# Substitutions in an antibody Fv against an ArsR family regulator

The target was an ArsR family transcriptional regulator from Bacillota, possibly a single domain of the full protein.

Target sequence: MKMTKEYQEAMRKKAELLKAIAHPVRLCLTRKLYENGKCNVTYFTDCLETSQSNISQHLAKMRDLGVVDCEKEGQTVYYFIKDDSIKHIMSVLFDEKKER

The binder was an antibody Fv, its heavy chain (HC) and light chain (LC) each numbered sequentially. Residues without a chain label belong to the target.

Starting design: VH: EVQLQESGPSLVKPSQTLSLTCSVTGDSIKDVQWSWIRKFPGNKLEYMGYIQGDGDPYYHPSLKSRISITRDTSKNQYYLQLNSVTTEDTATYYCASWARGVWGAGTTVTVSS VL: DIVLTQSPATLSVTPGDSVSLSCRASQSISSDLHWYQQKSHESPRLLIKYASIRLSGIPSRFSGSGSGTDFTLSINSVETEDFGMYFCQQSHSFTYTFGGGTKLEIK

In silico complex, binder last:
Amino acid sequence: MKMTKEYQEAMRKKAELLKAIAHPVRLCLTRKLYENGKCNVTYFTDCLETSQSNISQHLAKMRDLGVVDCEKEGQTVYYFIKDDSIKHIMSVLFDEKKER
Amino acid sequence: EVQLQESGPSLVKPSQTLSLTCSVTGDSIKDVQWSWIRKFPGNKLEYMGYIQGDGDPYYHPSLKSRISITRDTSKNQYYLQLNSVTTEDTATYYCASWARGVWGAGTTVTVSS
Amino acid sequence: DIVLTQSPATLSVTPGDSVSLSCRASQSISSDLHWYQQKSHESPRLLIKYASIRLSGIPSRFSGSGSGTDFTLSINSVETEDFGMYFCQQSHSFTYTFGGGTKLEIK
Repeated sequence: MKMTKEYQEAMRKKAELLKAIAHPVRLCLTRKLYENGKCNVTYFTDCLETSQSNISQHLAKMRDLGVVDCEKEGQTVYYFIKDDSIKHIMSVLFDEKKER
Repeated sequence: EVQLQESGPSLVKPSQTLSLTCSVTGDSIKDVQWSWIRKFPGNKLEYMGYIQGDGDPYYHPSLKSRISITRDTSKNQYYLQLNSVTTEDTATYYCASWARGVWGAGTTVTVSS
Repeated sequence: DIVLTQSPATLSVTPGDSVSLSCRASQSISSDLHWYQQKSHESPRLLIKYASIRLSGIPSRFSGSGSGTDFTLSINSVETEDFGMYFCQQSHSFTYTFGGGTKLEIK
């Protein structure tokens, strides 16, 4: 069975999403957004003990790769998880054991 | 285990300020978003607003002119102030953690002369 | 404000029945829809977040589905402890809103 262009593109997009969270800082940012919903960048500086500039660069990368998006409320920019598969991955990795 | 408990007056006169305290145990209020929600007679719920882990609040636009949500991280408490109340503010007030999926027991506040 | 319309307003069933509760949004909210239960004399508790993610400790008979504007909470084989109010809530906009609720009651 040969691999179609559509299949190759789907695999590439899935791989890019996984790569977008395959970093300790970005994984923590993604987890925090999953747990808290929309958050501004200031929220993360206290949690990760790193600069706003570094966090903003990571969030920008995750946005470019389709994991997160942002909205303005007044003068504050808030981030949130855009991709539904990422929400499920966060559940698998970080939620407590679920009742059967 | 995260637990939330509301405290404050059960009766407030019209035009006064309603002030409530949420005491949080089992988690730091720095870690997640913390909310105030009220339930009116007739079972209608209103999400009044929330405060983020860094202290940045968001308010429902209909309340923005008279609501304030603040916190004291040293006491692990966050607060609601609602100014210029009317009888339409009579409700059960809950503090809640959306991320944790837990709510306080609720406190009923009646606004009456 | 994003309006969430829950139906039916009241659902009368016998324990053991399987039921579906509907929540319809006035605009697309992606998967940013959450389900709460409130039993008599109790605080609400979160059952399902992001349309389909069941919280830890919630029985597997509860499940959620949907995306966009149409969302469903399903309860497979209702138990006597399940009777009460069910609310949906969206976090798609900054102004979070609730549905009007569905009362699940014994027939």

The site comprised a helix end and adjoining loop around Y34 to K38, a strand surface bearing E71, E73 and Y78, and a helical face presenting D84, K87, H88 and S91.

All structures and binding outcomes here were computed rather than measured. Each trial altered the incumbent, the best design so far, and only predicted improvements were carried forward.

## 1. HC Q52->G

Predicted affinity after HC Q52->G stood about level with the incumbent's. In CDR-H2, the glutamine had hydrogen bonded to the backbone of K38, whereas glycine made no lasting contact. That bond apparently contributed little.

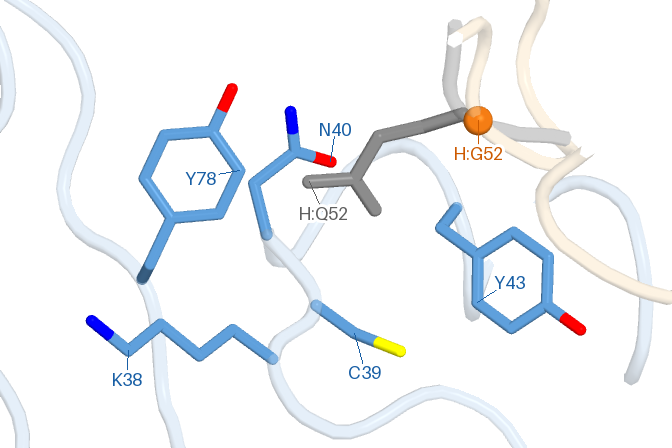
HC Q52->G, with the old side chain in gray, the new one in orange, and target residues including K38, Y43 and Y78 in blue. These views use one predicted model apiece and draw its polar contacts as dashes; the text goes by what most predictions agree on, which may be fewer bonds.

## 2. HC P57->T

With HC P57->T in place, the Fv was predicted to bind far more loosely. This CDR-H2 proline had no stable target contact, yet the variant could not be placed reliably. Proline restricts the backbone, so it may have positioned its neighbors HC D56 and HC Y58, which met Y78 and E73.

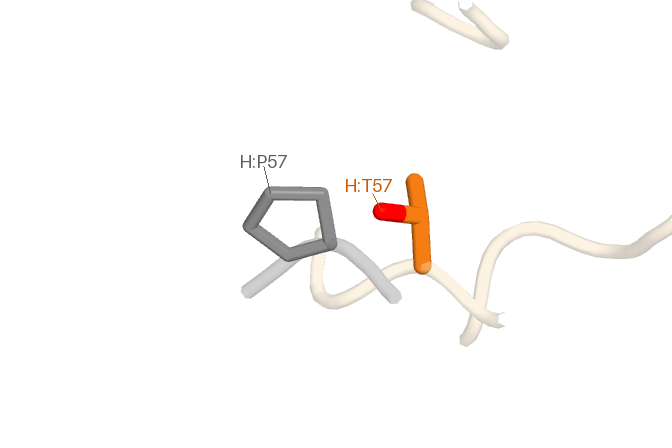
HC P57->T, with no target residue near enough to draw.

## 3. HC A99->D

The computed effect of HC A99->D on binding was strongly negative. The CDR-H3 alanine had rested against E35, and no dependable complex emerged with aspartate. Bringing one carboxylate up to another probably caused repulsion, though the added bulk may also have mattered.

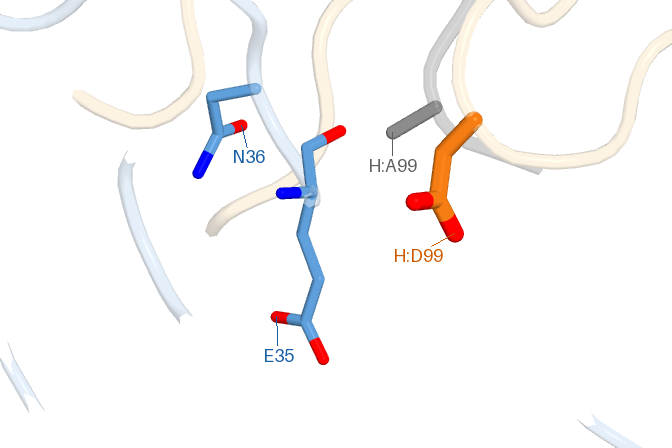
HC A99->D beside target E35 and N36.

## 4. LC S31->K

Modelled affinity after LC S31->K fell far below the incumbent's. The CDR-L1 serine had hydrogen bonded to both D84 and K87, while the variant's binding mode was uncertain. Lysine could in principle pair with D84, but it was probably too long for the serine's position and brought positive charge toward K87.

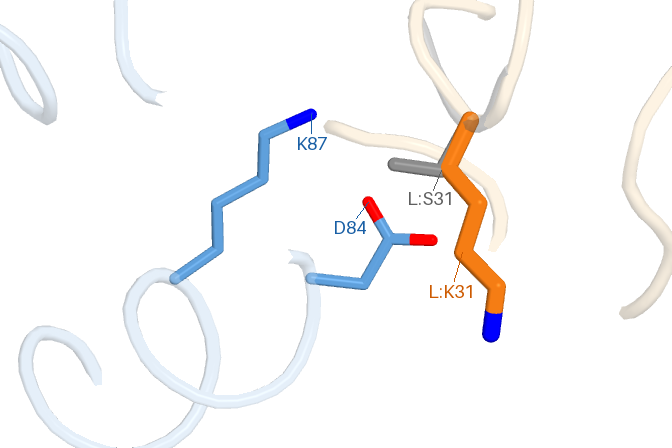
LC S31->K laid onto the earlier design's pose, with target D84 and K87.

## 5. HC Q52->N

Carrying HC Q52->N, the Fv was expected to bind much as before. The shorter amide lost the bond to the K38 backbone and only grazed Y43. Like the glycine variant, it suggested that glutamine's reach was dispensable.

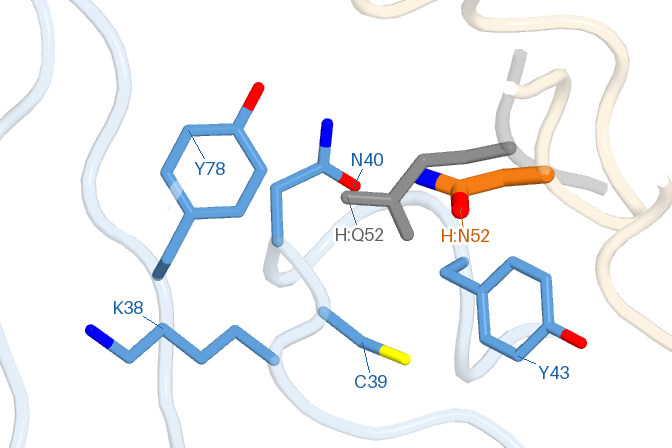
HC Q52->N near target K38, C39, N40, Y43 and Y78.

## 6. LC I53->T

LC I53->T had a large negative effect on predicted binding. In CDR-L2, isoleucine had lain across K87, H88 and S91; with threonine, the complex was not confidently modelled. Threonine keeps the branching but is smaller and more polar, so this helical face probably favored a fuller nonpolar cover.

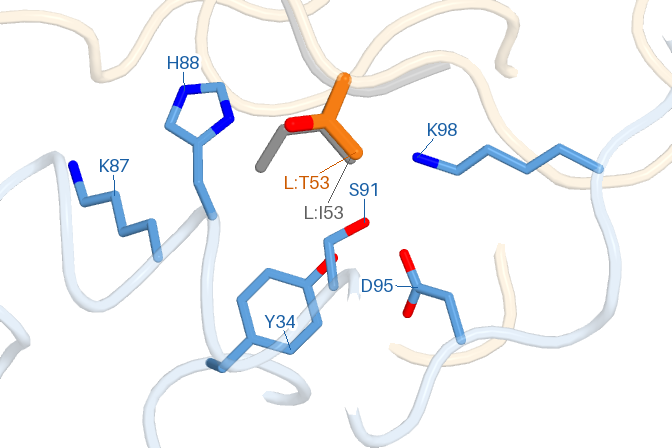
LC I53->T laid onto the earlier design's pose, with target residues including K87, H88 and S91.

## 7. HC D31->Y

Computed affinity after HC D31->Y stood far below the incumbent's. The CDR-H1 aspartate had only brushed K32, N36 and Y43, and the variant had no trustworthy placement. Such faint contacts did not explain the loss, although ring bulk or a lost attraction to K32 could have contributed.

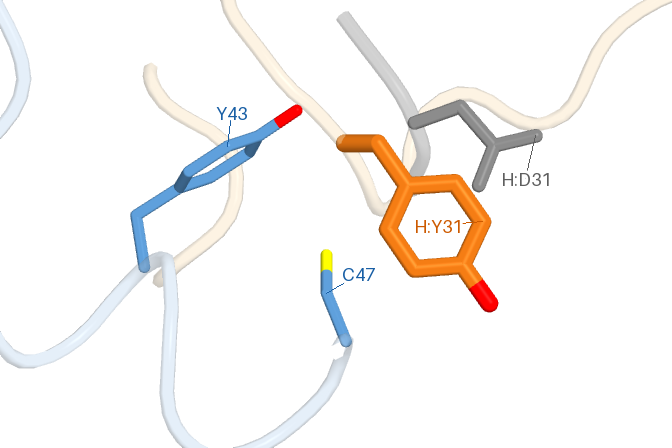
HC D31->Y laid onto the earlier design's pose, with target Y43 and C47.

## 8. LC H92->F

Once LC H92->F was introduced, the Fv was predicted to bind much more weakly. The CDR-L3 histidine had bonded to K38 through its own backbone, and the variant's position on the target was unresolved. Phenylalanine offers the same backbone, so that contact did not account for the result.

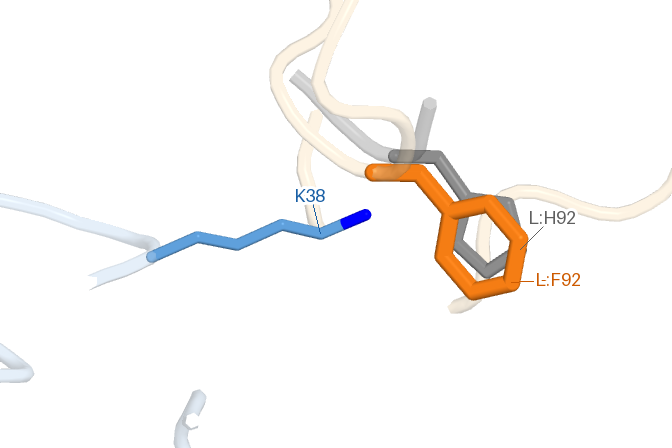
LC H92->F laid onto the earlier design's pose, with target K38.

## 9. LC D32->N

The modelled effect of LC D32->N on binding was strongly positive, and the variant became the incumbent. In CDR-L1, a salt bridge to K87 gave way to a neutral hydrogen bond with the same residue.

Asparagine has nearly the shape of aspartate but costs less to remove from water. Dropping the charge may also have eased repulsion from D84, which the adjacent LC S31 contacted. Either effect could have outweighed the salt bridge.

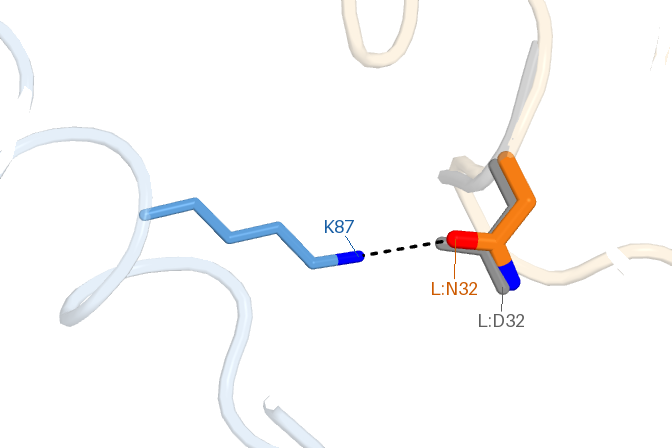
LC D32->N beside target K87.

## 10. LC Y96->W

Predicted affinity after LC Y96->W roughly matched the incumbent's. The CDR-L3 tyrosine had no persistent target contact, and the larger indole only just reached N36, presumably too lightly to matter.

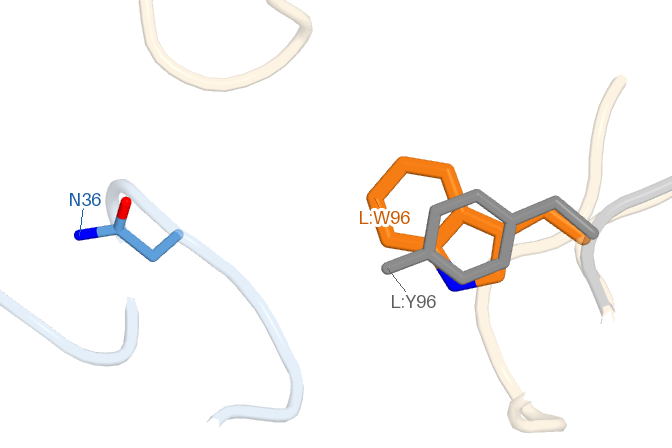
LC Y96->W near target N36.

## 11. LC Y50->L

With LC Y50->L, the Fv was expected to bind more loosely. The CDR-L2 tyrosine had packed against Y34 and K87 and hydrogen bonded to the Y34 backbone. Leucine kept both packing partners but lacked the bond and the flat ring, and this trial alone could not separate the two. Elsewhere, HC D31 gained a salt bridge to K32, while packing contacts with C39, E71 and E73 were lost.

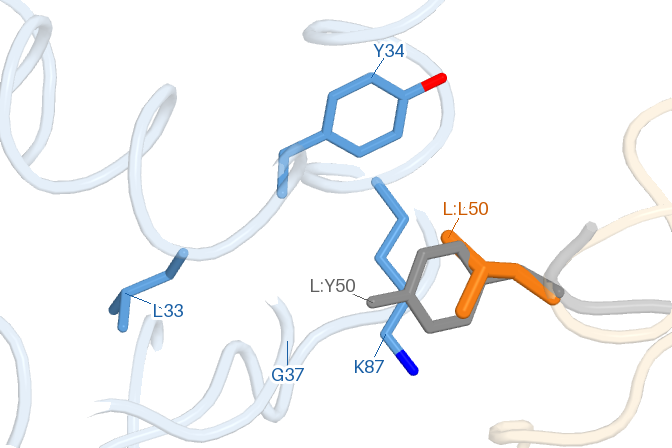
LC Y50->L among target L33, Y34, G37 and K87.

## 12. HC W34->R

HC W34->R had a positive effect on computed binding and joined LC D32->N in the incumbent. Neither side chain at this CDR-H1 position made steady contact with the target. Nearby, HC D31 gained packing and hydrogen bonds with T45, while HC D54 left Y43 and HC Y58 left E73.

The benefit was probably indirect, perhaps through a reshaped loop. This position usually faces the antibody core, so a charged residue there warrants a check on folding.

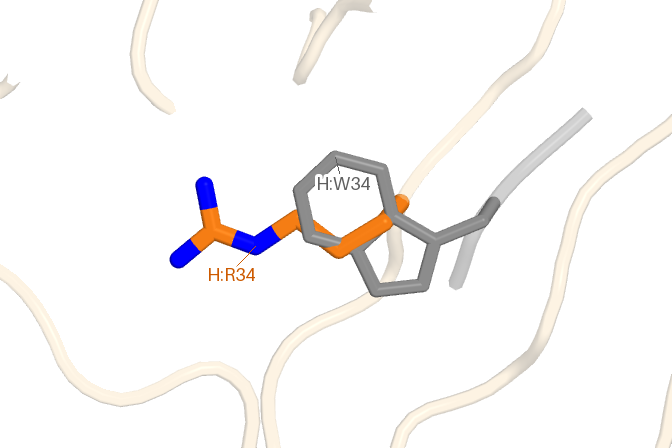
HC W34->R, with no target residue close enough to show.

## 13. LC H92->Y

Modelled affinity after LC H92->Y stood about level with the incumbent's. Tyrosine preserved the backbone hydrogen bond to K38. Its contrast with phenylalanine hinted that a ring here needed a polar group, although the two were tried on different incumbents. HC D31 lost its bonds to T45, possibly offset by new contacts that included its salt bridge to K32.

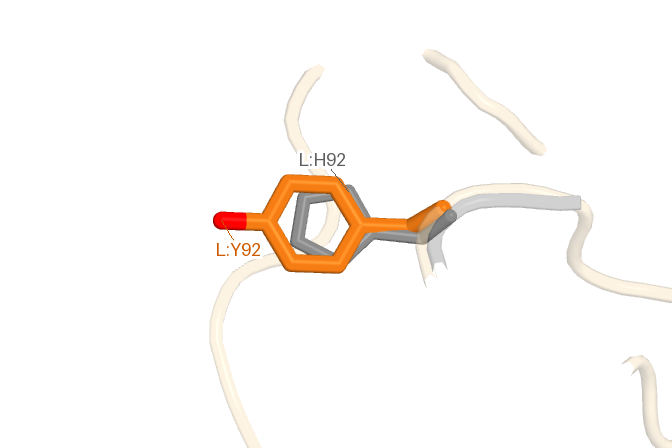
LC H92->Y, with no target residue within drawing range.

## 14. LC Y50->Q

Bearing LC Y50->Q, the Fv was predicted to bind far more loosely. Glutamine lay against K87 and hydrogen bonded to it, but lost all hold on Y34. Leucine had kept that packing and suffered less, which suggested that a flexible polar chain was a poor substitute for nonpolar surface against Y34.

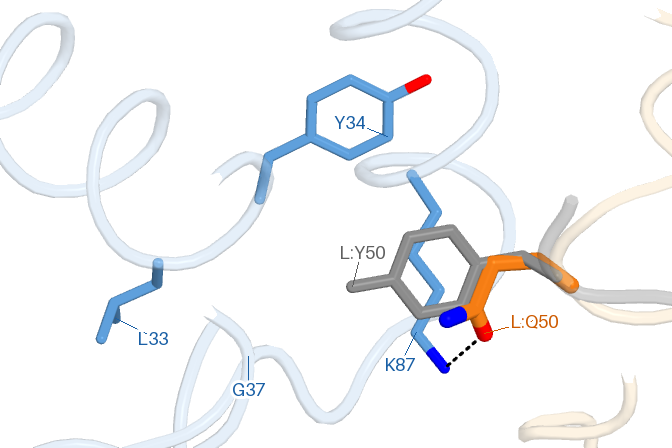
LC Y50->Q among target L33, Y34, G37 and K87.

## 15. HC R100->Y

The predicted effect of HC R100->Y on binding was negative. The CDR-H3 arginine had formed a salt bridge with E35 despite lying near the positive R31, whereas tyrosine made no consistent contact. The attraction seemed to have outweighed the repulsion, and new CDR-H2 contacts with Y78 and E73 did not make up the loss.

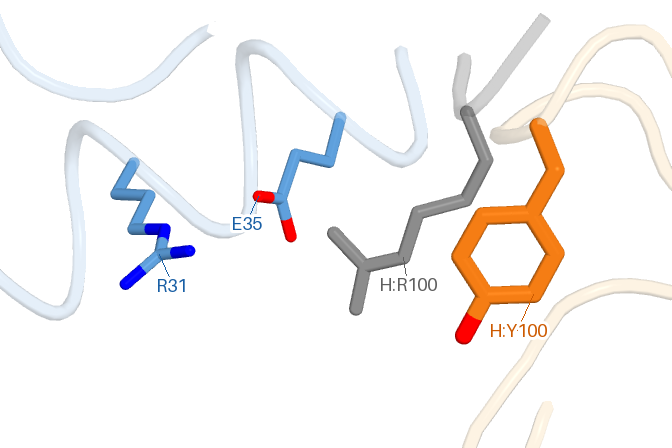
HC R100->Y near target R31 and E35.

## 16. LC S31->E

Computed affinity after LC S31->E dropped far below the incumbent's. Glutamate gained a hydrogen bond to H88, but gave up serine's bonds to D84 and K87 and pressed its negative charge against D84. With long side chains of both charges faring badly, the position appeared to suit a small neutral group that could both donate and accept hydrogen bonds.

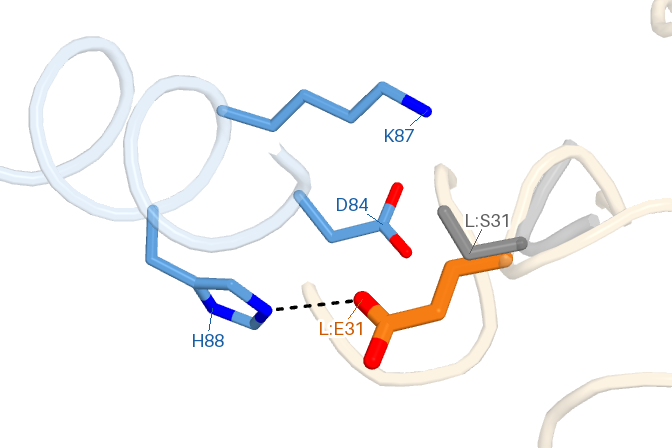
LC S31->E beside target D84, K87 and H88.

## 17. LC Y50->F

With LC Y50->F in place, the Fv was expected to bind about as before. Phenylalanine retained the packing against Y34 and K87 without the bond to the Y34 backbone. Set beside leucine and glutamine, this pointed to the aromatic ring as the useful part of tyrosine. HC D31 also lost its bonds to T45 at no evident cost, casting doubt on them as the explanation for trial 12.

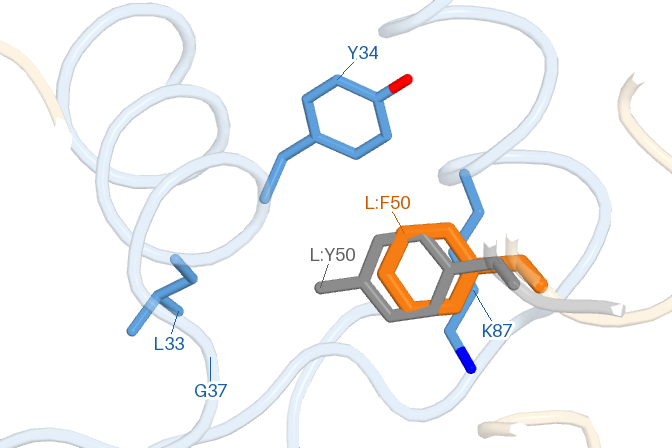
LC Y50->F among target L33, Y34, G37 and K87.

## 18. LC S30->I

LC S30->I had a strongly negative effect on modelled binding. The CDR-L1 serine had only skimmed D84, while isoleucine packed against F80. Its branched bulk may have disturbed the loop carrying LC S31 and LC N32. HC D31 lost contacts with F44 and T45, but neutral variants had lost these too, so the cause remained unclear.

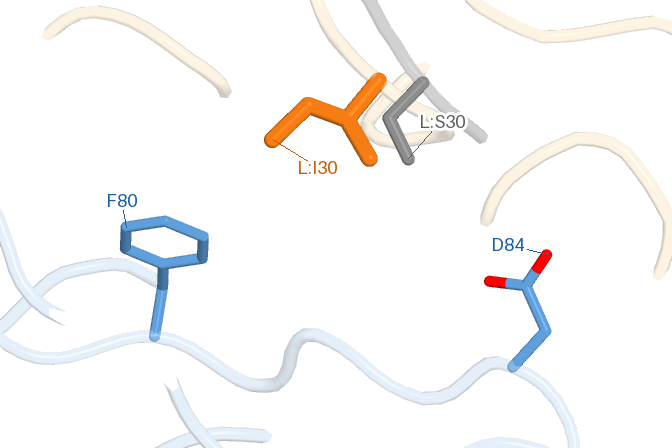
LC S30->I near target F80 and D84.

## The final design and what the target favored

The best design combined LC D32->N with HC W34->R. Its interface was confidently modelled, and its predicted binding was far better than that of the start.

Final design: VH: EVQLQESGPSLVKPSQTLSLTCSVTGDSIKDVQRSWIRKFPGNKLEYMGYIQGDGDPYYHPSLKSRISITRDTSKNQYYLQLNSVTTEDTATYYCASWARGVWGAGTTVTVSS VL: DIVLTQSPATLSVTPGDSVSLSCRASQSISSNLHWYQQKSHESPRLLIKYASIRLSGIPSRFSGSGSGTDFTLSINSVETEDFGMYFCQQSHSFTYTFGGGTKLEIK

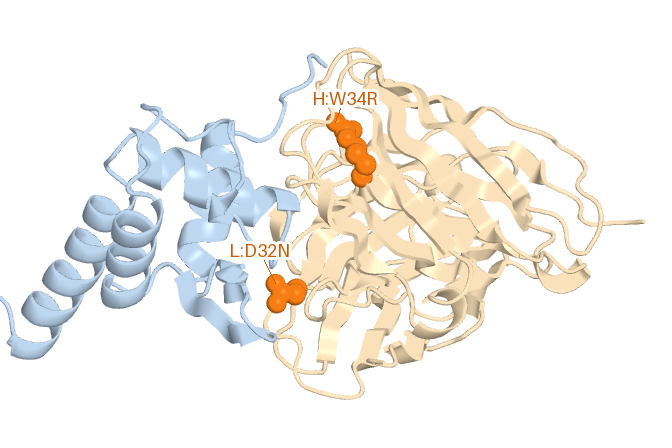
The final complex, with the target in pale blue, the binder in pale orange and side chains that differ from the start as orange spheres.

The predictions favored a closely fitted, uncharged LC surface around Y34, D84 and K87. That meant a small hydroxyl at LC 31, an amide at LC 32, an aromatic ring at LC 50 and a nonpolar side chain such as isoleucine at LC 53. Opposite E35, they favored alanine at HC 99 and a positive charge at HC 100. Proline at HC 57 and arginine at HC 34 seemed to help indirectly, while HC 52 and LC 96 tolerated the substitutions tried.

The predictions argued against long charged side chains at LC 31, acids at LC 32 or HC 99, and loss of the ring at LC 50. They also disfavored the bulkier residues tried at LC 30 and HC 31 and, more tentatively, a wholly nonpolar ring at LC 92.